The target is the alpha2 subunit of platelet-activating factor acetylhydrolase IB, modelled with this sequence: MSQGDSNPAAIPHAAEDIQGDDRWMSQHNRFVLDCKDKEPDVLFVGDSMVQLMQQYEIWRELFSPLHALNFGIGGDTTRHVLWRLKNGELENIKPKVIVVWVGTNNHENTAEEVAGGIEAIVQLINTRQPQAKIIVLIYWQDEEDHDEGESKVQLQH

Its site is a largely hydrophobic surface of strands and helices, with charged residues around it. The starting design is a 74-residue minibinder: MSKKKRKFNIYLLDSDAELYEYDVEATADGAIEFAKEQVKEENLSNTLIFIQSELIKVILIYKDDNFELLFPVQ

In silico complex, binder last:
Amino acid sequence: MSQGDSNPAAIPHAAEDIQGDDRWMSQHNRFVLDCKDKEPDVLFVGDSMVQLMQQYEIWRELFSPLHALNFGIGGDTTRHVLWRLKNGELENIKPKVIVVWVGTNNHENTAEEVAGGIEAIVQLINTRQPQAKIIVLIYWQDEEDHDEGESKVQLQH
Amino acid sequence: MSKKKRKFNIYLLDSDAELYEYDVEATADGAIEFAKEQVKEENLSNTLIFIQSELIKVILIYKDDNFELLFPVQ
């Protein structure tokens, strides 16, 4: 049963400092400081796909005027995102839109467990940021990230 | 070829942080064309466009009268 805290993907968890350099926590602490220093209209939170958006020139041109904050950390699972949002990354800000994109790194979870973890993130945001519209981006549910059947639509224009 | 209709959620996030939301039942190409039409109808300038169903996700950037795929598939 995935009720209460029985779903492992919905239990907040800070990353372990395996490399001994405090890299994950340092990134999190920087995001918490951004929340104190900035007034974002849009917040992006998730894993490497969210983090990667910043490398495109369009990010700087489109989202710098929005004061968009990007709280992507490579490798993060639903549990890491949930922990970060519970521990400062939703404080002191009032974004109009929050984009959540996470789940591909939950390698030890079932799809149902990942969906439950994402739902817990949404519920947390709804509680702490009731003014925000939430966009949940989903990862492909099976072999959709390969060219098999009717998986992806490409736009090249 | 089969052009199956699906339910798509479409979000347009413009440069003023205004969010435009649509639900359409269309082929993937139809949903993409619908999103492009709404960008033009709303006279948006710089827009991040999310088009998704349970199986298909497309993220477009509209800038300088052009639409580009944010994450090109290689």
């Amino acid at each position: 049963m995935s009720q209460g805290d029985s779903n492992p993907a919905a239990i907040p968890h800070a990353a372990e400092d395996i490399q001994g350099d405090d890299r994950w926590m340092s990134q999190h602490n920087r995001f918490v400081l951004d929340c104190k220093d900035k007034e974002p209209d849009v917040l992006f939170v998730g894993d490497s796909m969210v983090q990667l958006m910043q490398q495109y020139e369009i990010w700087r041109e489109l989202f710098s005027p929005l004061h968009a904050l990007n709280f992507g950390i490579g490798g993060d699972t639903t549990r890491h995102v949930l922990w970060r949002l519970k521990n400062g990354e939703l404080e002191n800000i009032k974004p109009k839109v929050i984009v959540v994109w996470v789940g591909t790194n939950n390698h030890e979870n079932t799809a149902e467990e990942v969906a439950g973890g994402i739902e817990a993130i949404v519920q947390l945001i709804n509680t702490r940021q009731p003014q925000a519209k939430i966009i949940v981006l989903i990862y492909w549910q099976d072999e959709e990230d390969h060219d098999e059947g009717e998986s992806k639509v490409q736009l090249q224009h | 070829m089969s052009k199956k209709k699906r339910k798509f959620n479409i979000y347009l996030l413009d440069s003023d942080a205004e969010l435009y939301e649509y639900d359409v039942e269309a082929t993937a190409d139809g949903a993409i064309e619908f999103a492009k039409e709404q960008v033009k109808e709303e006279n948006l300038s710089n827009t991040l466009i999310f088009i998704q169903s349970e199986l298909i996700k497309v993220i477009l950037i509209y800038k300088d009268d052009n639409f580009e795929l944010l994450f090109p598939v290689q």

On the target's strands, binder residues Y11, L13, L19, L48 and F50 cover V42, F44, I135 and L137. The binder's fourth and fifth strands meet target W101 and helical residues including M49, I58 and E61. All structures and effects on binding here are computed, not measured, and reflect how a structure prediction model judges the interface. Each mutant is compared with its parent, the best design so far.

F71Y, in the binder's fifth strand, is predicted to improve binding. The phenylalanine lies against target M49, L52, M53, Y56 and W101, whereas the tyrosine keeps only M49 and W101, and binder L70 loses target M53. A polar tip may suit this position better than a purely hydrophobic ring, though the contacts alone do not explain the gain. This mutant becomes the parent.

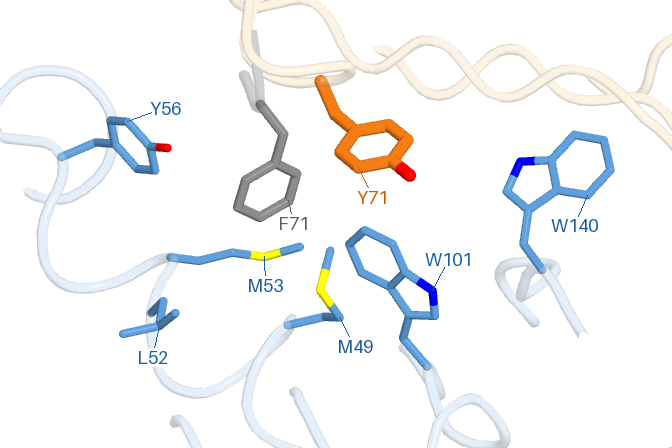
F71Y with the old side chain in gray, the new one in orange, and target M49, L52, M53, Y56, W101 and W140 in blue. Only one of the repeated predictions is pictured each time, with dashes for its possible hydrogen bonds; some don't hold up in repeat predictions, and the text doesn't count them.

With K63I, in the fourth strand, predicted binding is much weaker. The lysine forms a salt bridge with target E61, which isoleucine trades for contact with target I58. The pose shifts, and binder D16 loses its backbone hydrogen bond to target K96. Hydrophobic contact appears to be a poor substitute for the charge pair.

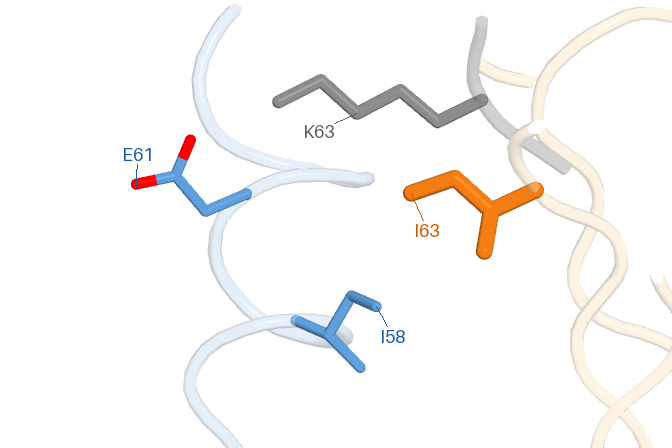
K63I beside target I58 and E61.

L70M, in the fifth strand, is predicted to impair binding. Leucine rests on target Y56 and W59, while methionine keeps Y56 and exchanges W59 for M53 as the binder moves. The branched, less flexible leucine may fit these aromatic side chains better.

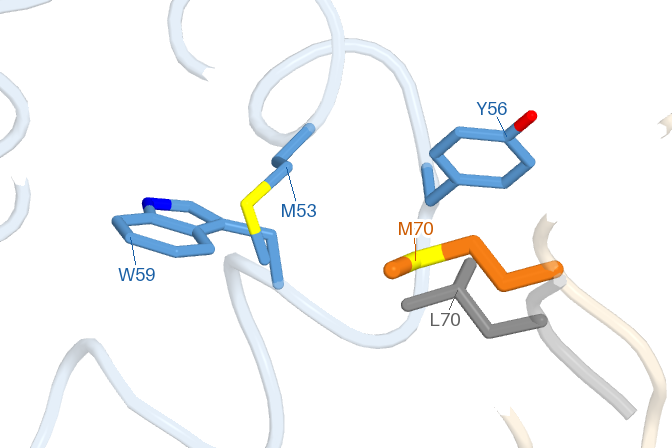
L70M with target M53, Y56 and W59.

I61A, in the fourth strand, gives stronger predicted binding. Isoleucine touches target I58, W59 and L62, and alanine reaches only I58. The binder resettles, however: its F50 meets target F44 and its L70 gains a backbone hydrogen bond to target Y56, although its K57 stops packing against target I138. A small side chain may let the sheet seat better as a whole. I61A is carried forward with F71Y.

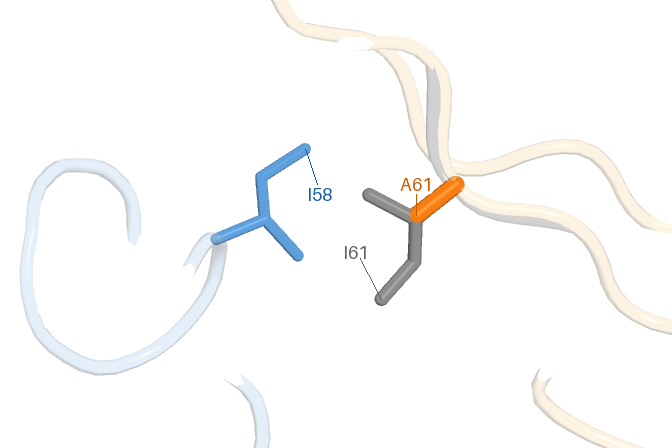
I61A near target I58, with the old binder laid onto the new pose.

For A17G, in the second strand, predicted binding is weaker. Alanine sits against target D41 and K96, which glycine only grazes, and a new salt bridge from binder E18 to target K96 does not compensate. Removing the methyl group probably costs both packing and backbone rigidity.

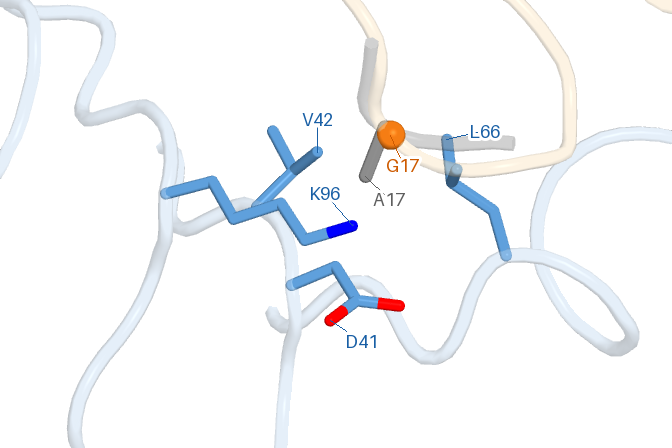
A17G among target D41, V42, L66 and K96.

V73K, near the binder's C-terminus, leaves predicted binding about the same. Valine just brushes target Y56, and lysine finds no lasting partner. The pose changes and binder E21 pairs with target K133, without a net benefit, so the parent keeps its valine.

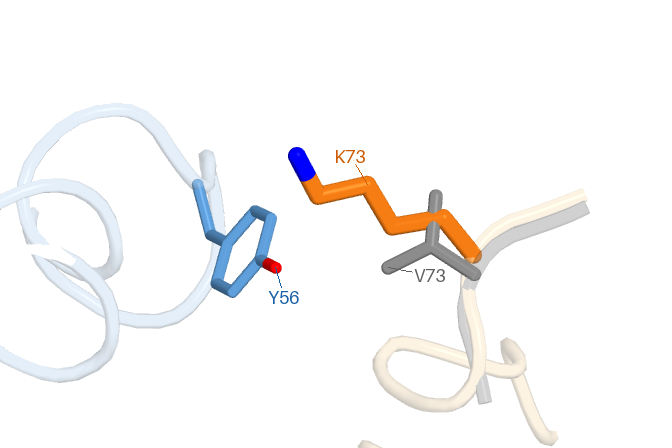
V73K and target Y56.

The loop mutation L55N is predicted to impair binding severely. Leucine makes only glancing contact with target D142, while asparagine lies against target G149. Elsewhere, binder K63 gains target I58 and binder F50 loses target F44. These changes do not readily explain so large an effect.

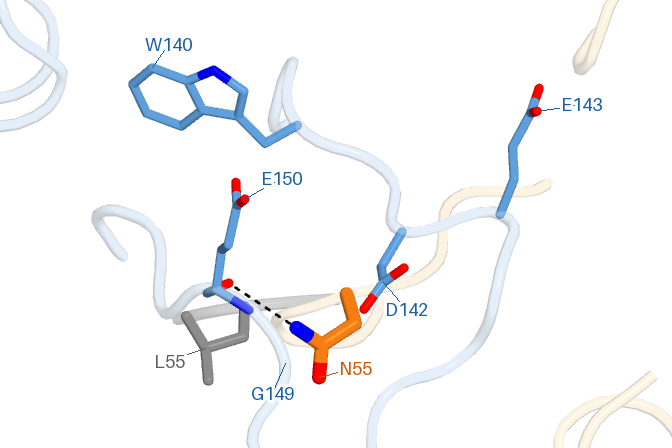
L55N with target W140, D142, E143, G149 and E150.

L60V, in the fourth strand, weakens predicted binding. Leucine reaches target L155, but the shorter valine has no consistent contact. That reach seems to matter, since new packing by binder F50, K57 and K63, on target V99, I138 and I58 respectively, fails to offset its loss.

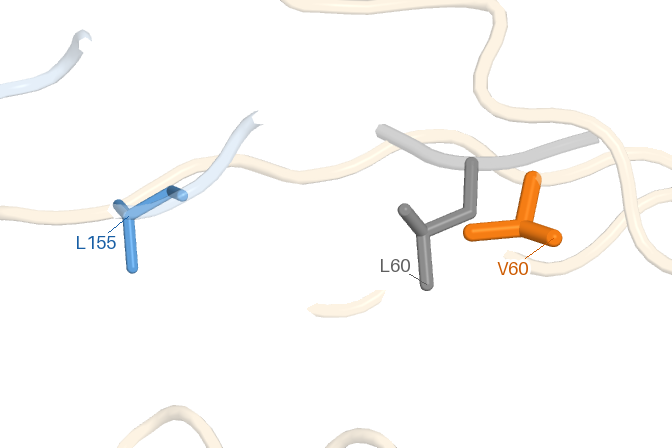
L60V and target L155.

With P72V, in the binder's tail, predicted binding is far weaker. Proline scarcely meets target V153, and valine holds no contact. The binder shifts, its F50 leaving target F44 while its L13 and K63 pick up packing. Any cause is probably indirect, as position 72 itself contributes so little contact.

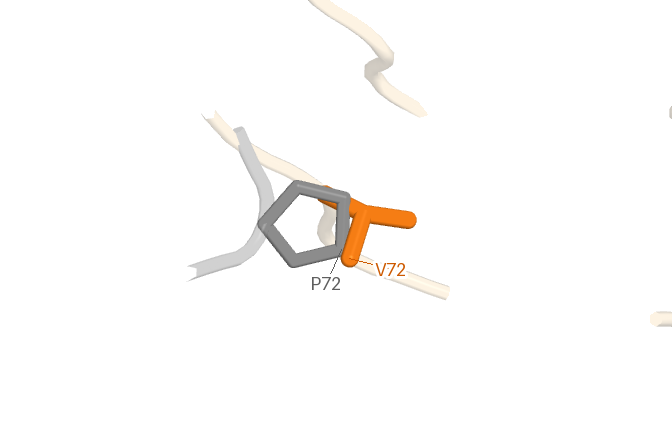
P72V, with the old binder superimposed on the new pose.

A61H is predicted to impair binding. Histidine touches target I58 as alanine does, but the pose moves, binder F50 loses target F44, and binder L70 loses both its packing and its backbone hydrogen bond with target Y56. This undoes the contacts gained with I61A. Alanine outperforms both isoleucine and histidine, which suggests that space here is tight.

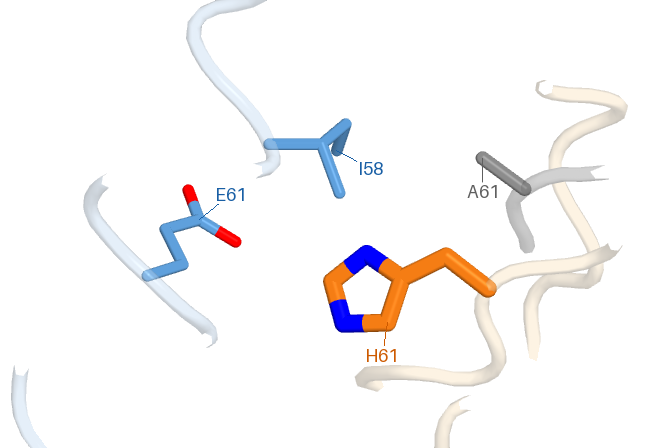
A61H beside target I58 and E61.

K57L, in the fourth strand, makes predicted binding stronger. Lysine lies along target W101 and L137 and donates a hydrogen bond to the backbone of I138. Leucine gives up that bond but packs against W101, L137 and I138 alike. It plausibly fills this hydrophobic patch without the cost of drawing a charge out of water. K57L joins F71Y and I61A in the parent.

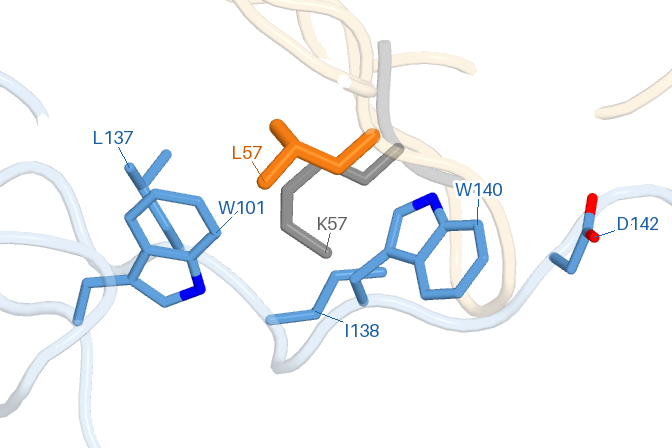
K57L with target W101, L137, I138, W140 and D142.

D16W, in a binder loop, has no appreciable effect on predicted binding. Aspartate and tryptophan both make a backbone hydrogen bond to target K96. A contact through the main chain can survive a drastic change of side chain, which likely explains the tolerance. The mutation is not kept.

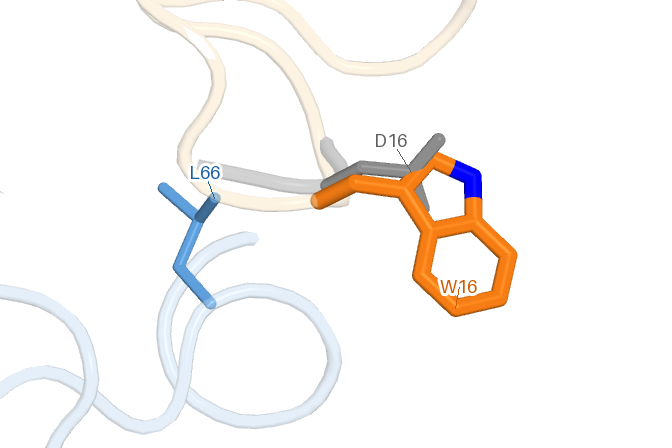
D16W near target L66.

With L57F, predicted binding is weaker. Phenylalanine retains target W101 and L137 but loses I138, which binder Q52 now packs against instead. Since leucine does better than both lysine and phenylalanine, the patch seems to select for shape as well as hydrophobicity.

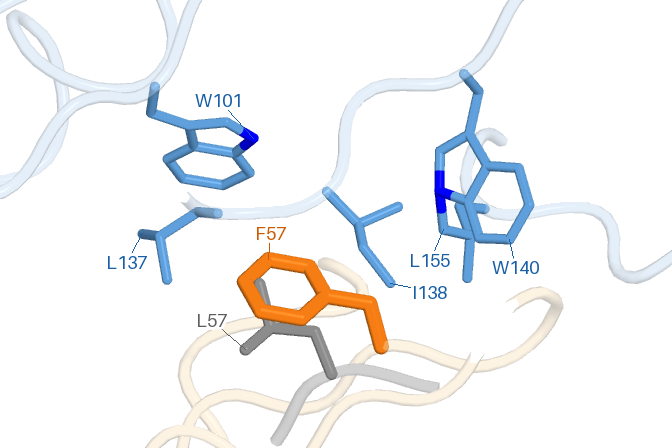
L57F among target W101, L137, I138, W140 and L155.

Y71E is predicted to bind about as well as the parent. Tyrosine's packing on target M49 and W101 gives way to a backbone hydrogen bond with target Y56, and in the shifted pose binder L13 gains target F63. The new contacts may balance the lost ones, so a ring is apparently not essential here. Tyrosine stays.

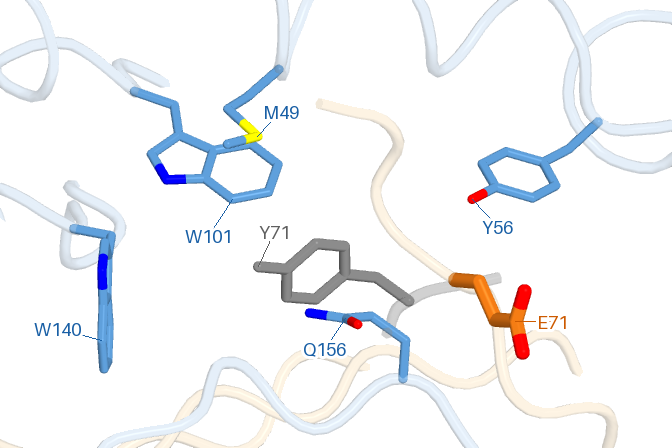
Y71E with target M49, Y56, W101, W140 and Q156.

K63D sharply weakens predicted binding. The salt bridge to target E61 disappears, and aspartate, whose charge would repel that glutamate, makes no stable contact. As the binder moves, its L57 comes away from target W101, L137 and I138, although its I56 picks up L137. Together with K63I, this suggests that the charge pair helps hold the fourth strand in place.

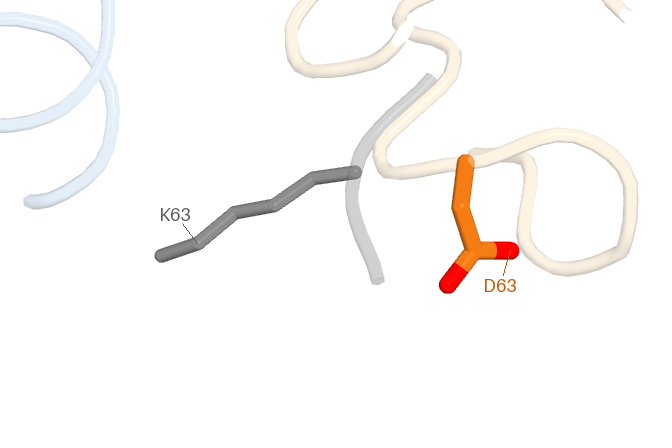
K63D, with the old binder overlaid on the new pose.

After P72I, predicted binding is essentially unchanged. Proline has no steady partner in this parent, and isoleucine only skims target K152 and V153. Binder L13 gains target F63 and binder Y71 gains target L155. The contacts leave it unclear why isoleucine is tolerated when the similar valine is not, though the two mutants have different parents. Proline is retained.

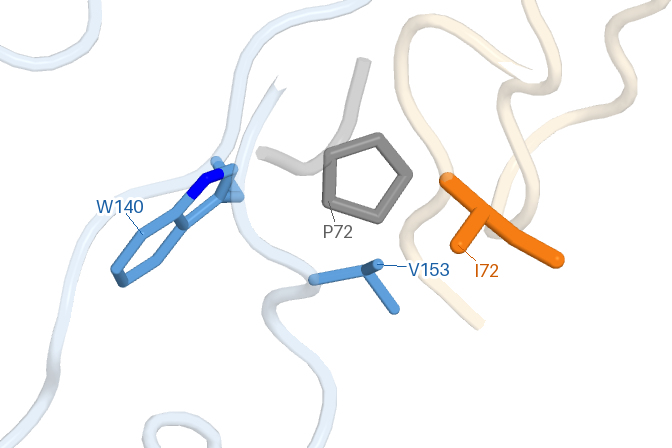
P72I near target W140 and V153.

F50T, in the third strand, is predicted to impair binding. Phenylalanine spans target I135 and L137, whereas threonine reaches only L137. A new hydrogen bond from binder N46 to the backbone of target E61 does not make up the difference. The small, polar side chain probably leaves this hydrophobic surface poorly covered.

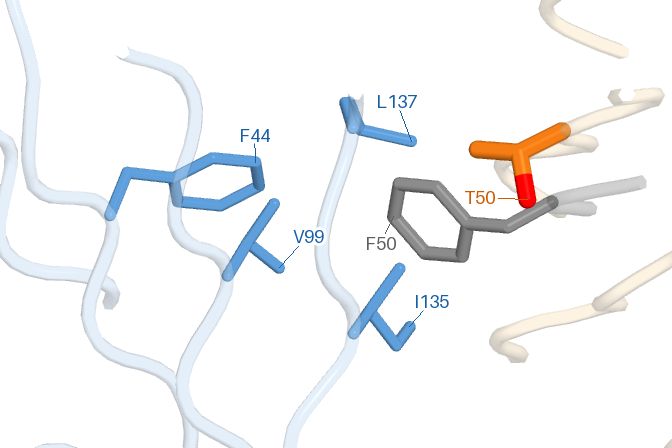
F50T with target F44, V99, I135 and L137.

A17G, now made in the parent carrying K57L, gives much weaker predicted binding. Alanine's packing on target D41 and K96 is replaced by a backbone hydrogen bond to K96, and the pose shifts. Binder Y11, L13 and E21 gain contacts with the target's charged K133 or D41, but binder L19, L48 and F50 lose target I135, L62 and L137 respectively. Glycine is unfavorable in both parents, and the lost hydrophobic packing may explain its greater cost here.

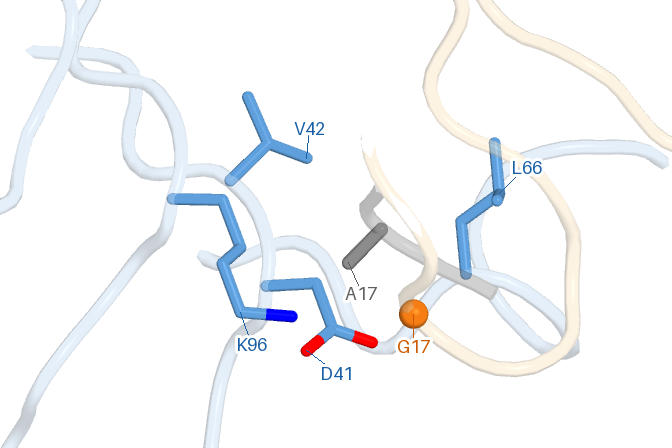
A17G with target D41, V42, L66 and K96.

E21D, in the second strand, makes little difference to predicted binding. Glutamate is only marginally in contact with target K133, and the shorter aspartate has no persistent contact in the shifted pose. There seems to be little to lose at this position, and the parent stands.

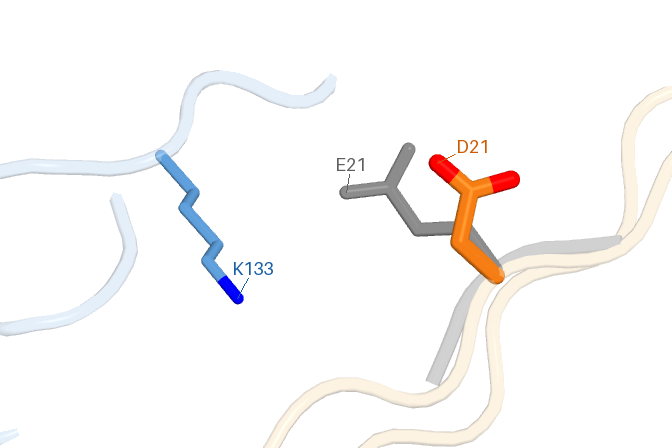
E21D and target K133.

The best design overall carries K57L, I61A and F71Y. Its predicted binding is much stronger than that of the starting design, and its interface is modelled with confidence. Its sequence is: MSKKKRKFNIYLLDSDAELYEYDVEATADGAIEFAKEQVKEENLSNTLIFIQSELILVILAYKDDNFELLYPVQ

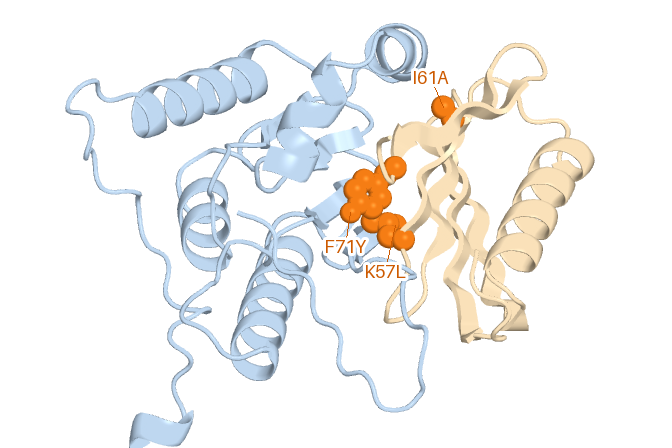
The whole final complex, with the target in pale blue, the binder in pale orange and the side chains changed by K57L, I61A and F71Y as orange spheres.

Against this target, the predictions favor a binder sheet that lays well-fitted hydrophobic side chains across the site. Binder position 50 does better with phenylalanine than threonine over target I135 and L137, and position 57 prefers leucine to a charge or a ring beside target W101, L137 and I138. Binder Y11, L13, L19, L48 and I59 extend this packing and Q52 hydrogen bonds to the target's backbone, although no mutant tests them. Toward the target's helices, the binder does best with a small alanine at 61, facing target I58, and a lysine at 63 to pair with target E61. At binder position 71, tyrosine is favored over phenylalanine, and glutamate does about as well as tyrosine.

The predictions argue against removing or reversing the binder's charge at 63, adding bulk at 61, putting glycine at 17, or making the substitutions L55N, L60V and L70M. Binder positions 16, 21 and 73 tolerate the changes tried. Sparse contact does not guarantee such freedom, however, because L55N and P72V both carry large predicted costs at positions that hardly touch the target in their parent.